# Nanobody substitutions against a GntR family regulator

The nanobody in this series covers a mixed surface on its target, a GntR family transcriptional regulator. Helices supply a cluster of hydrophobic side chains, a neighbouring loop presents prolines, a glutamate and exposed backbone, and a strand adds an aromatic ring. All structures and binding changes described here are computed, not measured.

Target sequence: MLKPDWRDDTPIYRQLQDKIKAAILEGSLQEGEPLPSVRTVAVELGINPLTASKAYQELVAEGLVERQRGLGMFVKEGARHRLLEEERTHFLRVEWPGVLARIRLLGLDPRALLAALPDDGKDKSSDKEDRPSEKEQDG

Starting nanobody: QWQLVESGGGLVQAGGSLRLSCTASGFTVSSYPMGWYRQTAGNEREWVAFIFSDGRIKYADSVKGRFTISRDNAKNTVYLQMNSLKPEDTAVYYCAATDLSTFRPSWGQGTPVTVSS

Residues are numbered sequentially along each chain, not by an antibody scheme. At the start, the binder's CDR3 lies against target helix residues including L16, I20 and V41. CDR2 covers target P34 and F74, while framework residues meet the target's loop around Q30 and E33. Each mutant is made from the current lead, the best design so far, and compared with it.

## 1. D54R

Binder D54, in CDR2, has no lasting contact with the target. Once D54R is introduced, the nanobody becomes a weaker binder in the prediction.

The mutant cannot be placed reliably on the target, so its contacts are unknown. Arginine's length or positive charge may suit this spot poorly. The starting design remains the current lead.

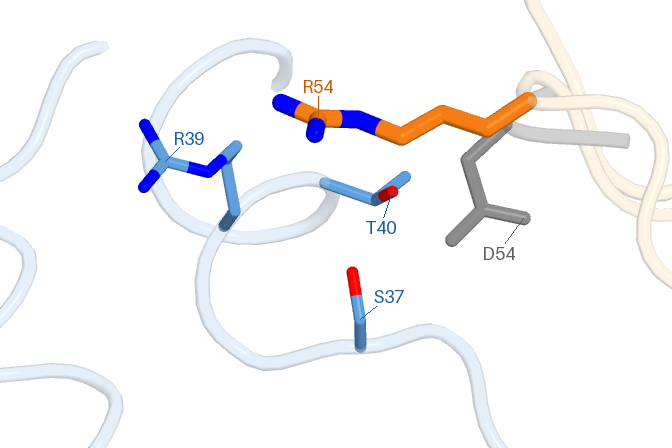
D54R laid onto the earlier design's pose, with the old side chain in gray, the new one in orange and target S37, R39 and T40 in blue. These views use one predicted model apiece and draw its polar contacts as dashes; the text follows the consensus of the predictions, so the two can differ.

## 2. D54T

The same aspartate, with no steady partner on the target, now becomes threonine. With D54T, the nanobody is predicted to rank below the current lead as a binder.

Again, no dependable binding geometry emerges. Threonine is small, so bulk alone is an unlikely cause, but its branch next to the backbone may disturb the CDR2 turn. D54 stays.

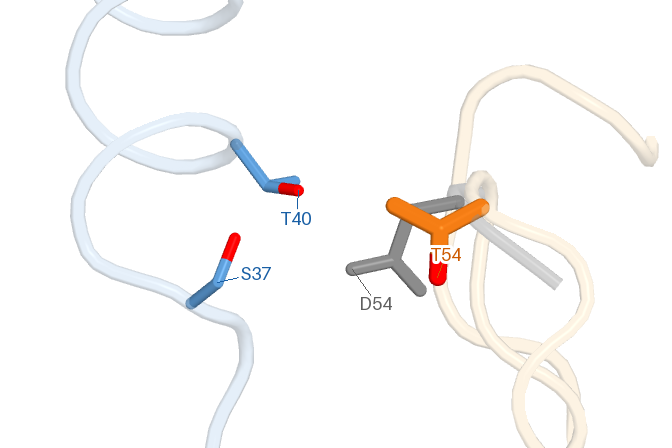
D54T superimposed on the earlier design's pose, near target S37 and T40.

## 3. F103Q

Binder F103, in CDR3, nestles among target L16, I20, P36 and V41. With F103Q, predicted binding goes down sharply.

The mutant's position on the target is uncertain. Phenylalanine's partners are all nonpolar, so a glutamine amide would probably give up its water without finding replacement hydrogen bonds. The substitution is dropped.

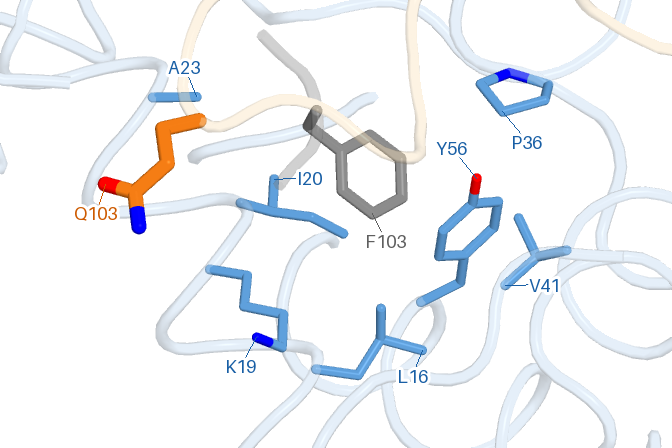
F103Q laid onto the earlier design's pose, among target L16, I20, P36 and V41.

## 4. F52P/F103M

Binder F52, in CDR2, rests on target P34, and binder F103 occupies the hydrophobic cluster. The F52P/F103M mutant is built from the current lead, and it is predicted to be the weaker binder of the two.

No trustworthy arrangement of the complex results. Two aromatic rings are lost, and proline may also distort CDR2, but the effect cannot be assigned to either substitution alone. Neither is kept.

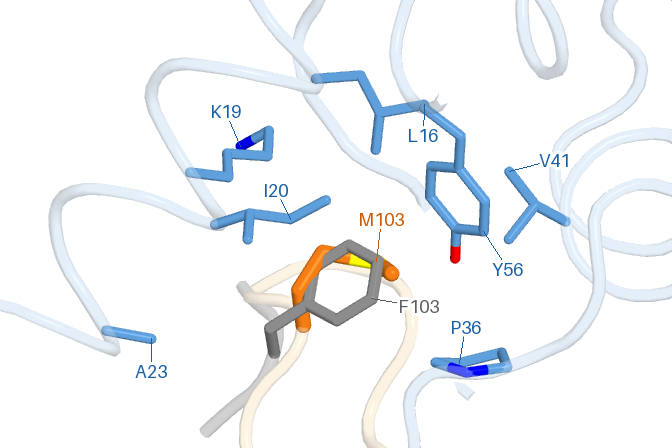
F103M with target residues including L16, I20, P36 and V41.

## 5. L100E

Binder L100, in CDR3, lies against target P36 and E44. Once L100E is introduced, the nanobody is expected to bind far more weakly.

The new contacts cannot be read with confidence. A plausible reason for the loss is that glutamate removes nonpolar surface while bringing a negative charge close to that of target E44. Leucine stays.

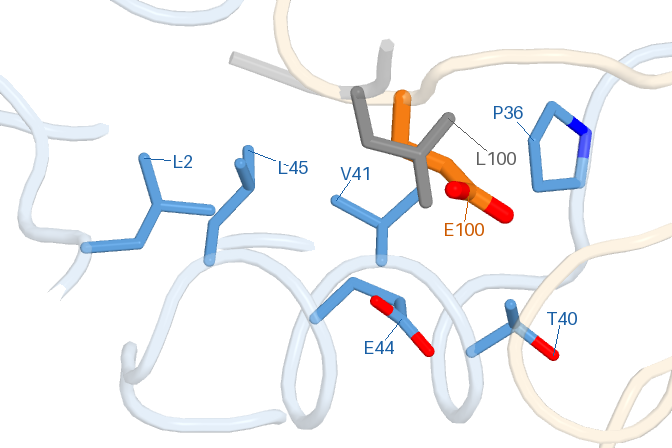
L100E beside target P36, T40, V41, E44 and L45.

## 6. D54N/K58Y

In CDR2, binder D54 lacks a steady contact, while binder K58 leans on target F74. With D54N/K58Y, the nanobody is predicted to rank above the current lead.

N54 only grazes target S37 and T40. Y58 packs against target P34 and F74 and hydrogen bonds to the backbone of target L71. Elsewhere, binder Y37 gains contact with target Q30, and binder S101 loses contact with target L2.

Tyrosine offers a ring for packing and a hydroxyl for the strand backbone, which could explain the gain, although this mutant does not separate the two substitutions. Both pass into the new lead.

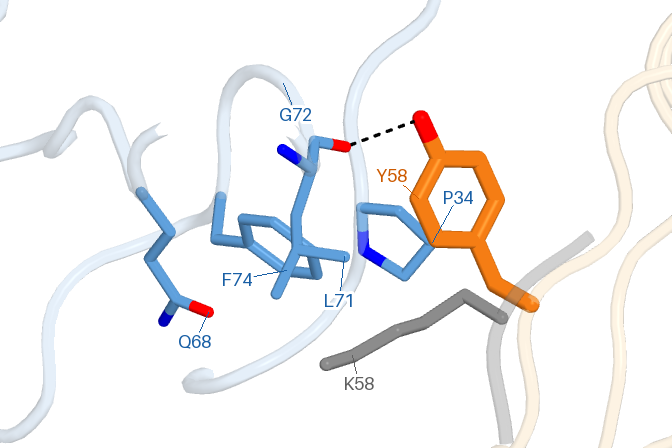
K58Y with target P34, Q68, L71, G72 and F74.

## 7. Y58M

Binder Y58 now spans target P34 and F74 and bonds to the L71 backbone. With Y58M, computed binding falls steeply.

The mutant has no well-defined placement. Methionine is hydrophobic, but it has neither a flat ring nor a hydroxyl, which suggests that nonpolar character alone is insufficient here. Y58 is retained.

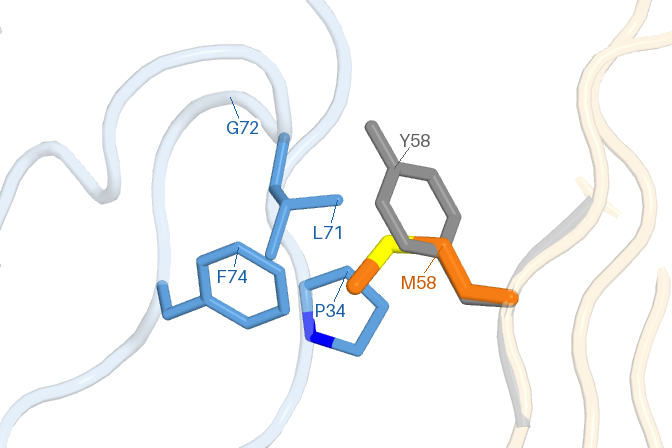
Y58M overlaid on the earlier design's pose, near target P34, L71, G72 and F74.

## 8. D99F

Binder D99, in CDR3, just brushes target L2. Built from the current lead, the D99F mutant is modelled as the weaker binder.

F99 does pack against target L2, but binder Y37 loses its packing with target Q30. L2 lies at the target's possibly mobile N-terminus, so contact there may be worth too little to offset a shift elsewhere. D99 stays.

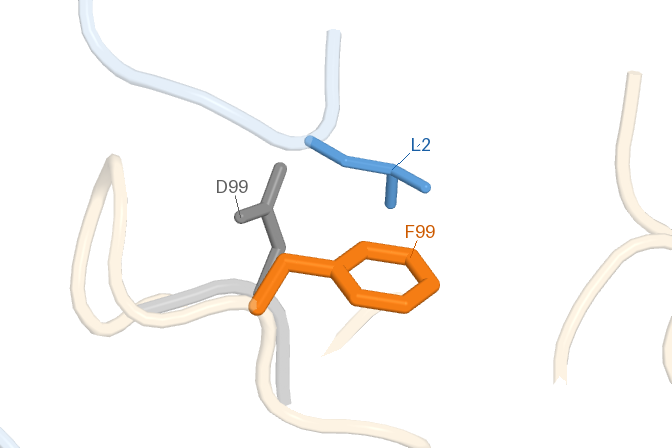
D99F next to target L2.

## 9. F103R

In the current lead, binder F103 contacts target L16, I20 and P36. Once F103R is introduced, the nanobody becomes a much weaker binder by prediction.

No reliable complex is obtained. As with glutamine, the likely problem is a polar group in a nonpolar site, this time with a full charge to bury. Phenylalanine is kept.

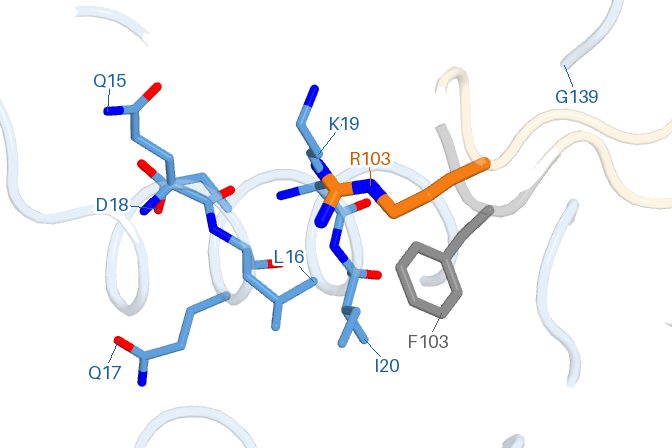
F103R laid onto the earlier design's pose, with target residues including L16, K19 and I20.

## 10. T102R

Binder T102, in CDR3, makes only glancing contact with target K19 and A23. With T102R, the nanobody is expected to rank below the current lead.

Arginine skims the same residues and gains no firm partner, so the contacts do not explain the loss. Repulsion from target K19 is one possibility. T102 remains.

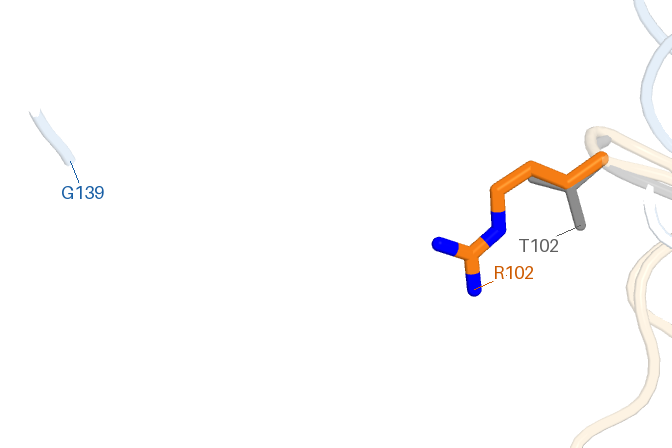
T102R shown with target G139.

## 11. Y32N

Binder Y32, in CDR1, sits against target L2. With Y32N, predicted binding goes up.

N32 scarcely reaches target M1, and binder L100 loses its packing with target P36. These reduced contacts offer no clear reason for the gain, although the result fits the idea that an aromatic ring against target L2 is of little value. The mutant becomes the current lead.

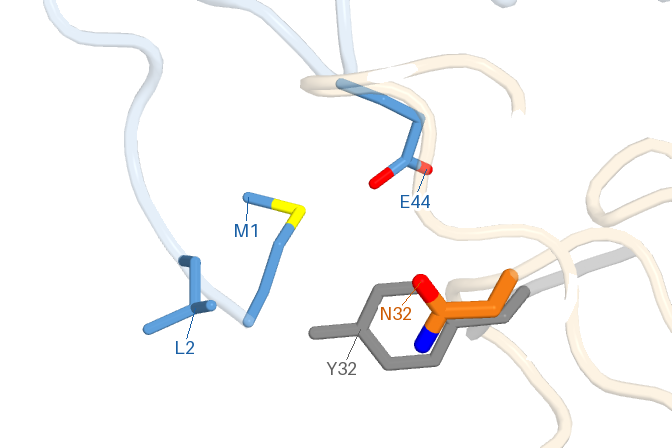
Y32N with target M1, L2 and E44.

## 12. F52W

Binder F52 now lies along target P34, L35 and P36. The F52W mutant, made from the current lead, is predicted to be by far the weaker binder.

Its binding geometry is unresolved. Tryptophan preserves aromatic character, so the likely difficulty is fitting its larger ring system against this stretch of loop. F52 stays.

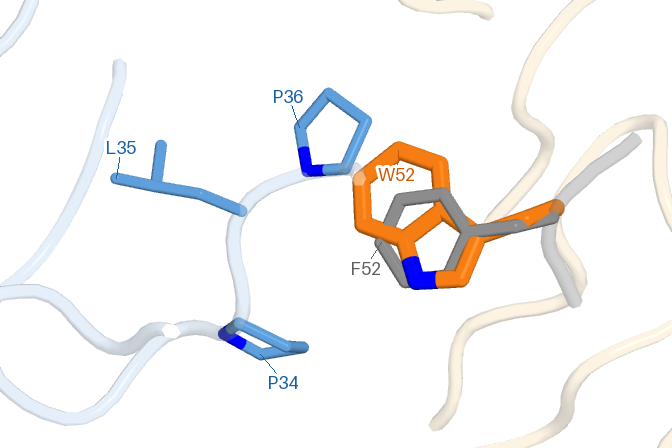
F52W beside target P34, L35 and P36.

## 13. Y58W

Binder Y58 packs with target P34, L71 and F74 and hydrogen bonds to the L71 backbone. Once Y58W is introduced, modelled binding becomes much weaker.

W58 touches the same residues, but the hydrogen bond is gone. Together with the methionine result, this points to a role for tyrosine's hydroxyl, though tryptophan's bulk may also matter. The current lead keeps Y58.

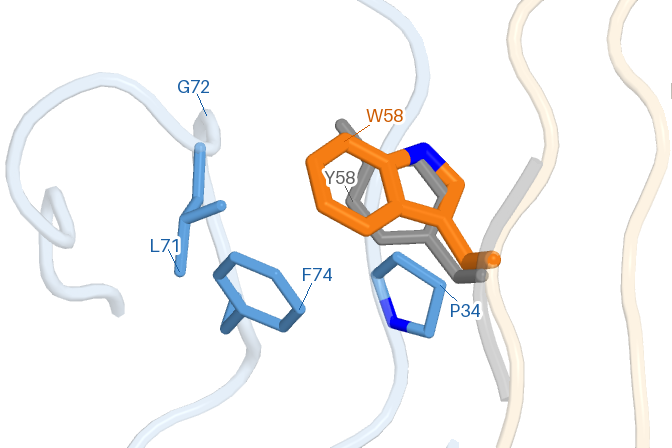
Y58W with target P34, L71, G72 and F74.

## 14. L100V

Binder L100 at this stage rests on target E44 and L45. With L100V, the nanobody ranks below the current lead in predicted binding.

Valine keeps both partners and also touches target V41, so a longer list of contacts need not mean a better fit. Its shorter side chain may fill the space less snugly. Leucine is retained.

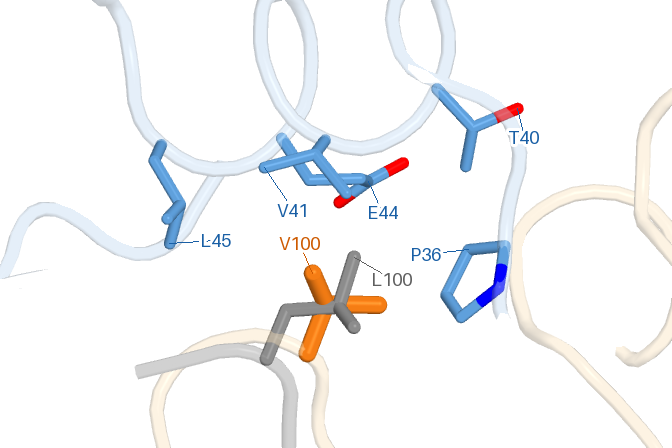
L100V among target P36, T40, V41, E44 and L45.

## 15. P105K

Binder P105, in CDR3, lies against target S28. With P105K, computed binding rises.

K105 forms a salt bridge with target E33 and hydrogen bonds with target S28, involving the backbone on both sides. The backbone of binder F103 also gains a hydrogen bond to S28.

Lysine probably helps in two ways. Its charge complements the glutamate, and replacing proline supplies a backbone NH and lets CDR3 settle against the target's loop. P105K joins the current lead.

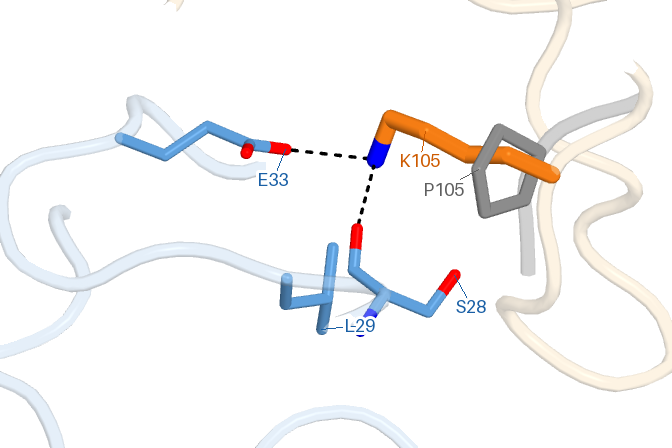
P105K with target S28, L29 and E33.

## 16. F52V

Binder F52 still covers target P34, L35 and P36. The F52V mutant is built from the current lead, and it is expected to be much the weaker binder.

V52 makes no sustained contact, and binder W47 loses its packing against target E33 and P34, although binder L100 regains target P36. Valine seems too short to reach the loop, whereas tryptophan seems too large for it. F52 is kept.

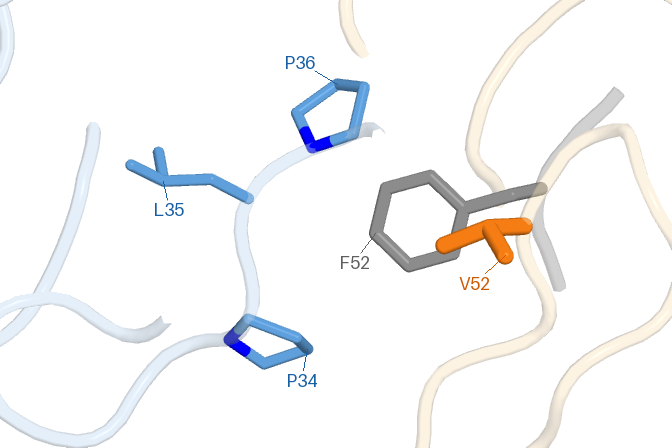
F52V near target P34, L35 and P36.

## 17. N54D

Binder N54 now hydrogen bonds to target T40. Once N54D restores the starting residue, the nanobody is predicted to bind neither more tightly nor more weakly.

D54 also bonds to T40, so these similarly shaped residues appear interchangeable. This suggests that K58Y supplies the gain in D54N/K58Y, though the comparison is made in a later background. The current lead keeps N54.

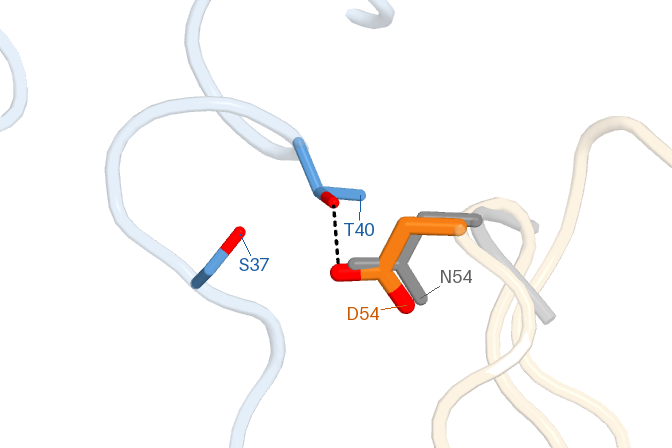
N54D beside target S37 and T40.

## The best design and what the target favors

The best design overall carries Y32N/D54N/K58Y/P105K. It is predicted to bind far better than the starting nanobody, and its interface is modelled with confidence.

Final nanobody: QWQLVESGGGLVQAGGSLRLSCTASGFTVSSNPMGWYRQTAGNEREWVAFIFSNGRIYYADSVKGRFTISRDNAKNTVYLQMNSLKPEDTAVYYCAATDLSTFRKSWGQGTPVTVSS

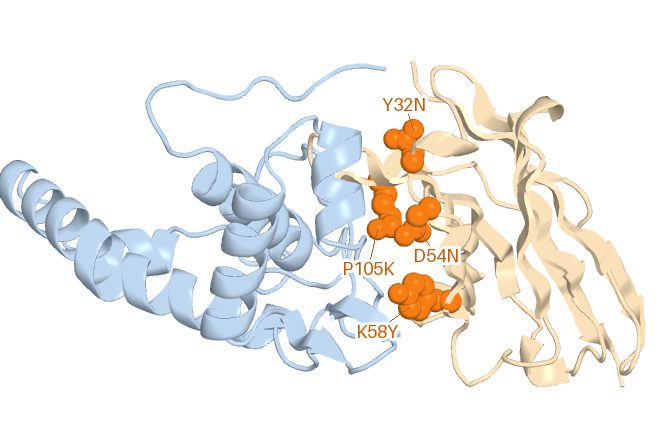
The whole final complex, with the target in pale blue, the binder in pale orange and the side chains that differ from the start as orange spheres.

The predictions favor closely fitted nonpolar side chains at three binder positions. Phenylalanine at 103 meets target L16, I20, L29 and P36, phenylalanine at 52 follows the target's loop from P34 to P36, and leucine at 100 rests against target E44.

Around them, the predictions favor well-placed polar groups. Tyrosine at binder position 58 combines ring packing with a hydrogen bond to the target's L71 backbone. Lysine at 105 pairs with target E33 and allows backbone bonding to target S28. Position 54 accepts asparagine or aspartate opposite target T40, and position 32 does better with asparagine than tyrosine, for unclear reasons. Binder Y37, R45 and W47 hold the target's loop around Q30, and binder R104 pairs with target E26, but no mutant tests these positions.

The predictions argue against polar or charged residues at binder position 103, glutamate or valine at 100, a much larger or smaller residue at 52, and replacements at 58 that give up tyrosine's hydrogen bond. They also disfavor arginine or threonine at 54, arginine at 102, and phenylalanine at 99, where it reaches only the target's N-terminus.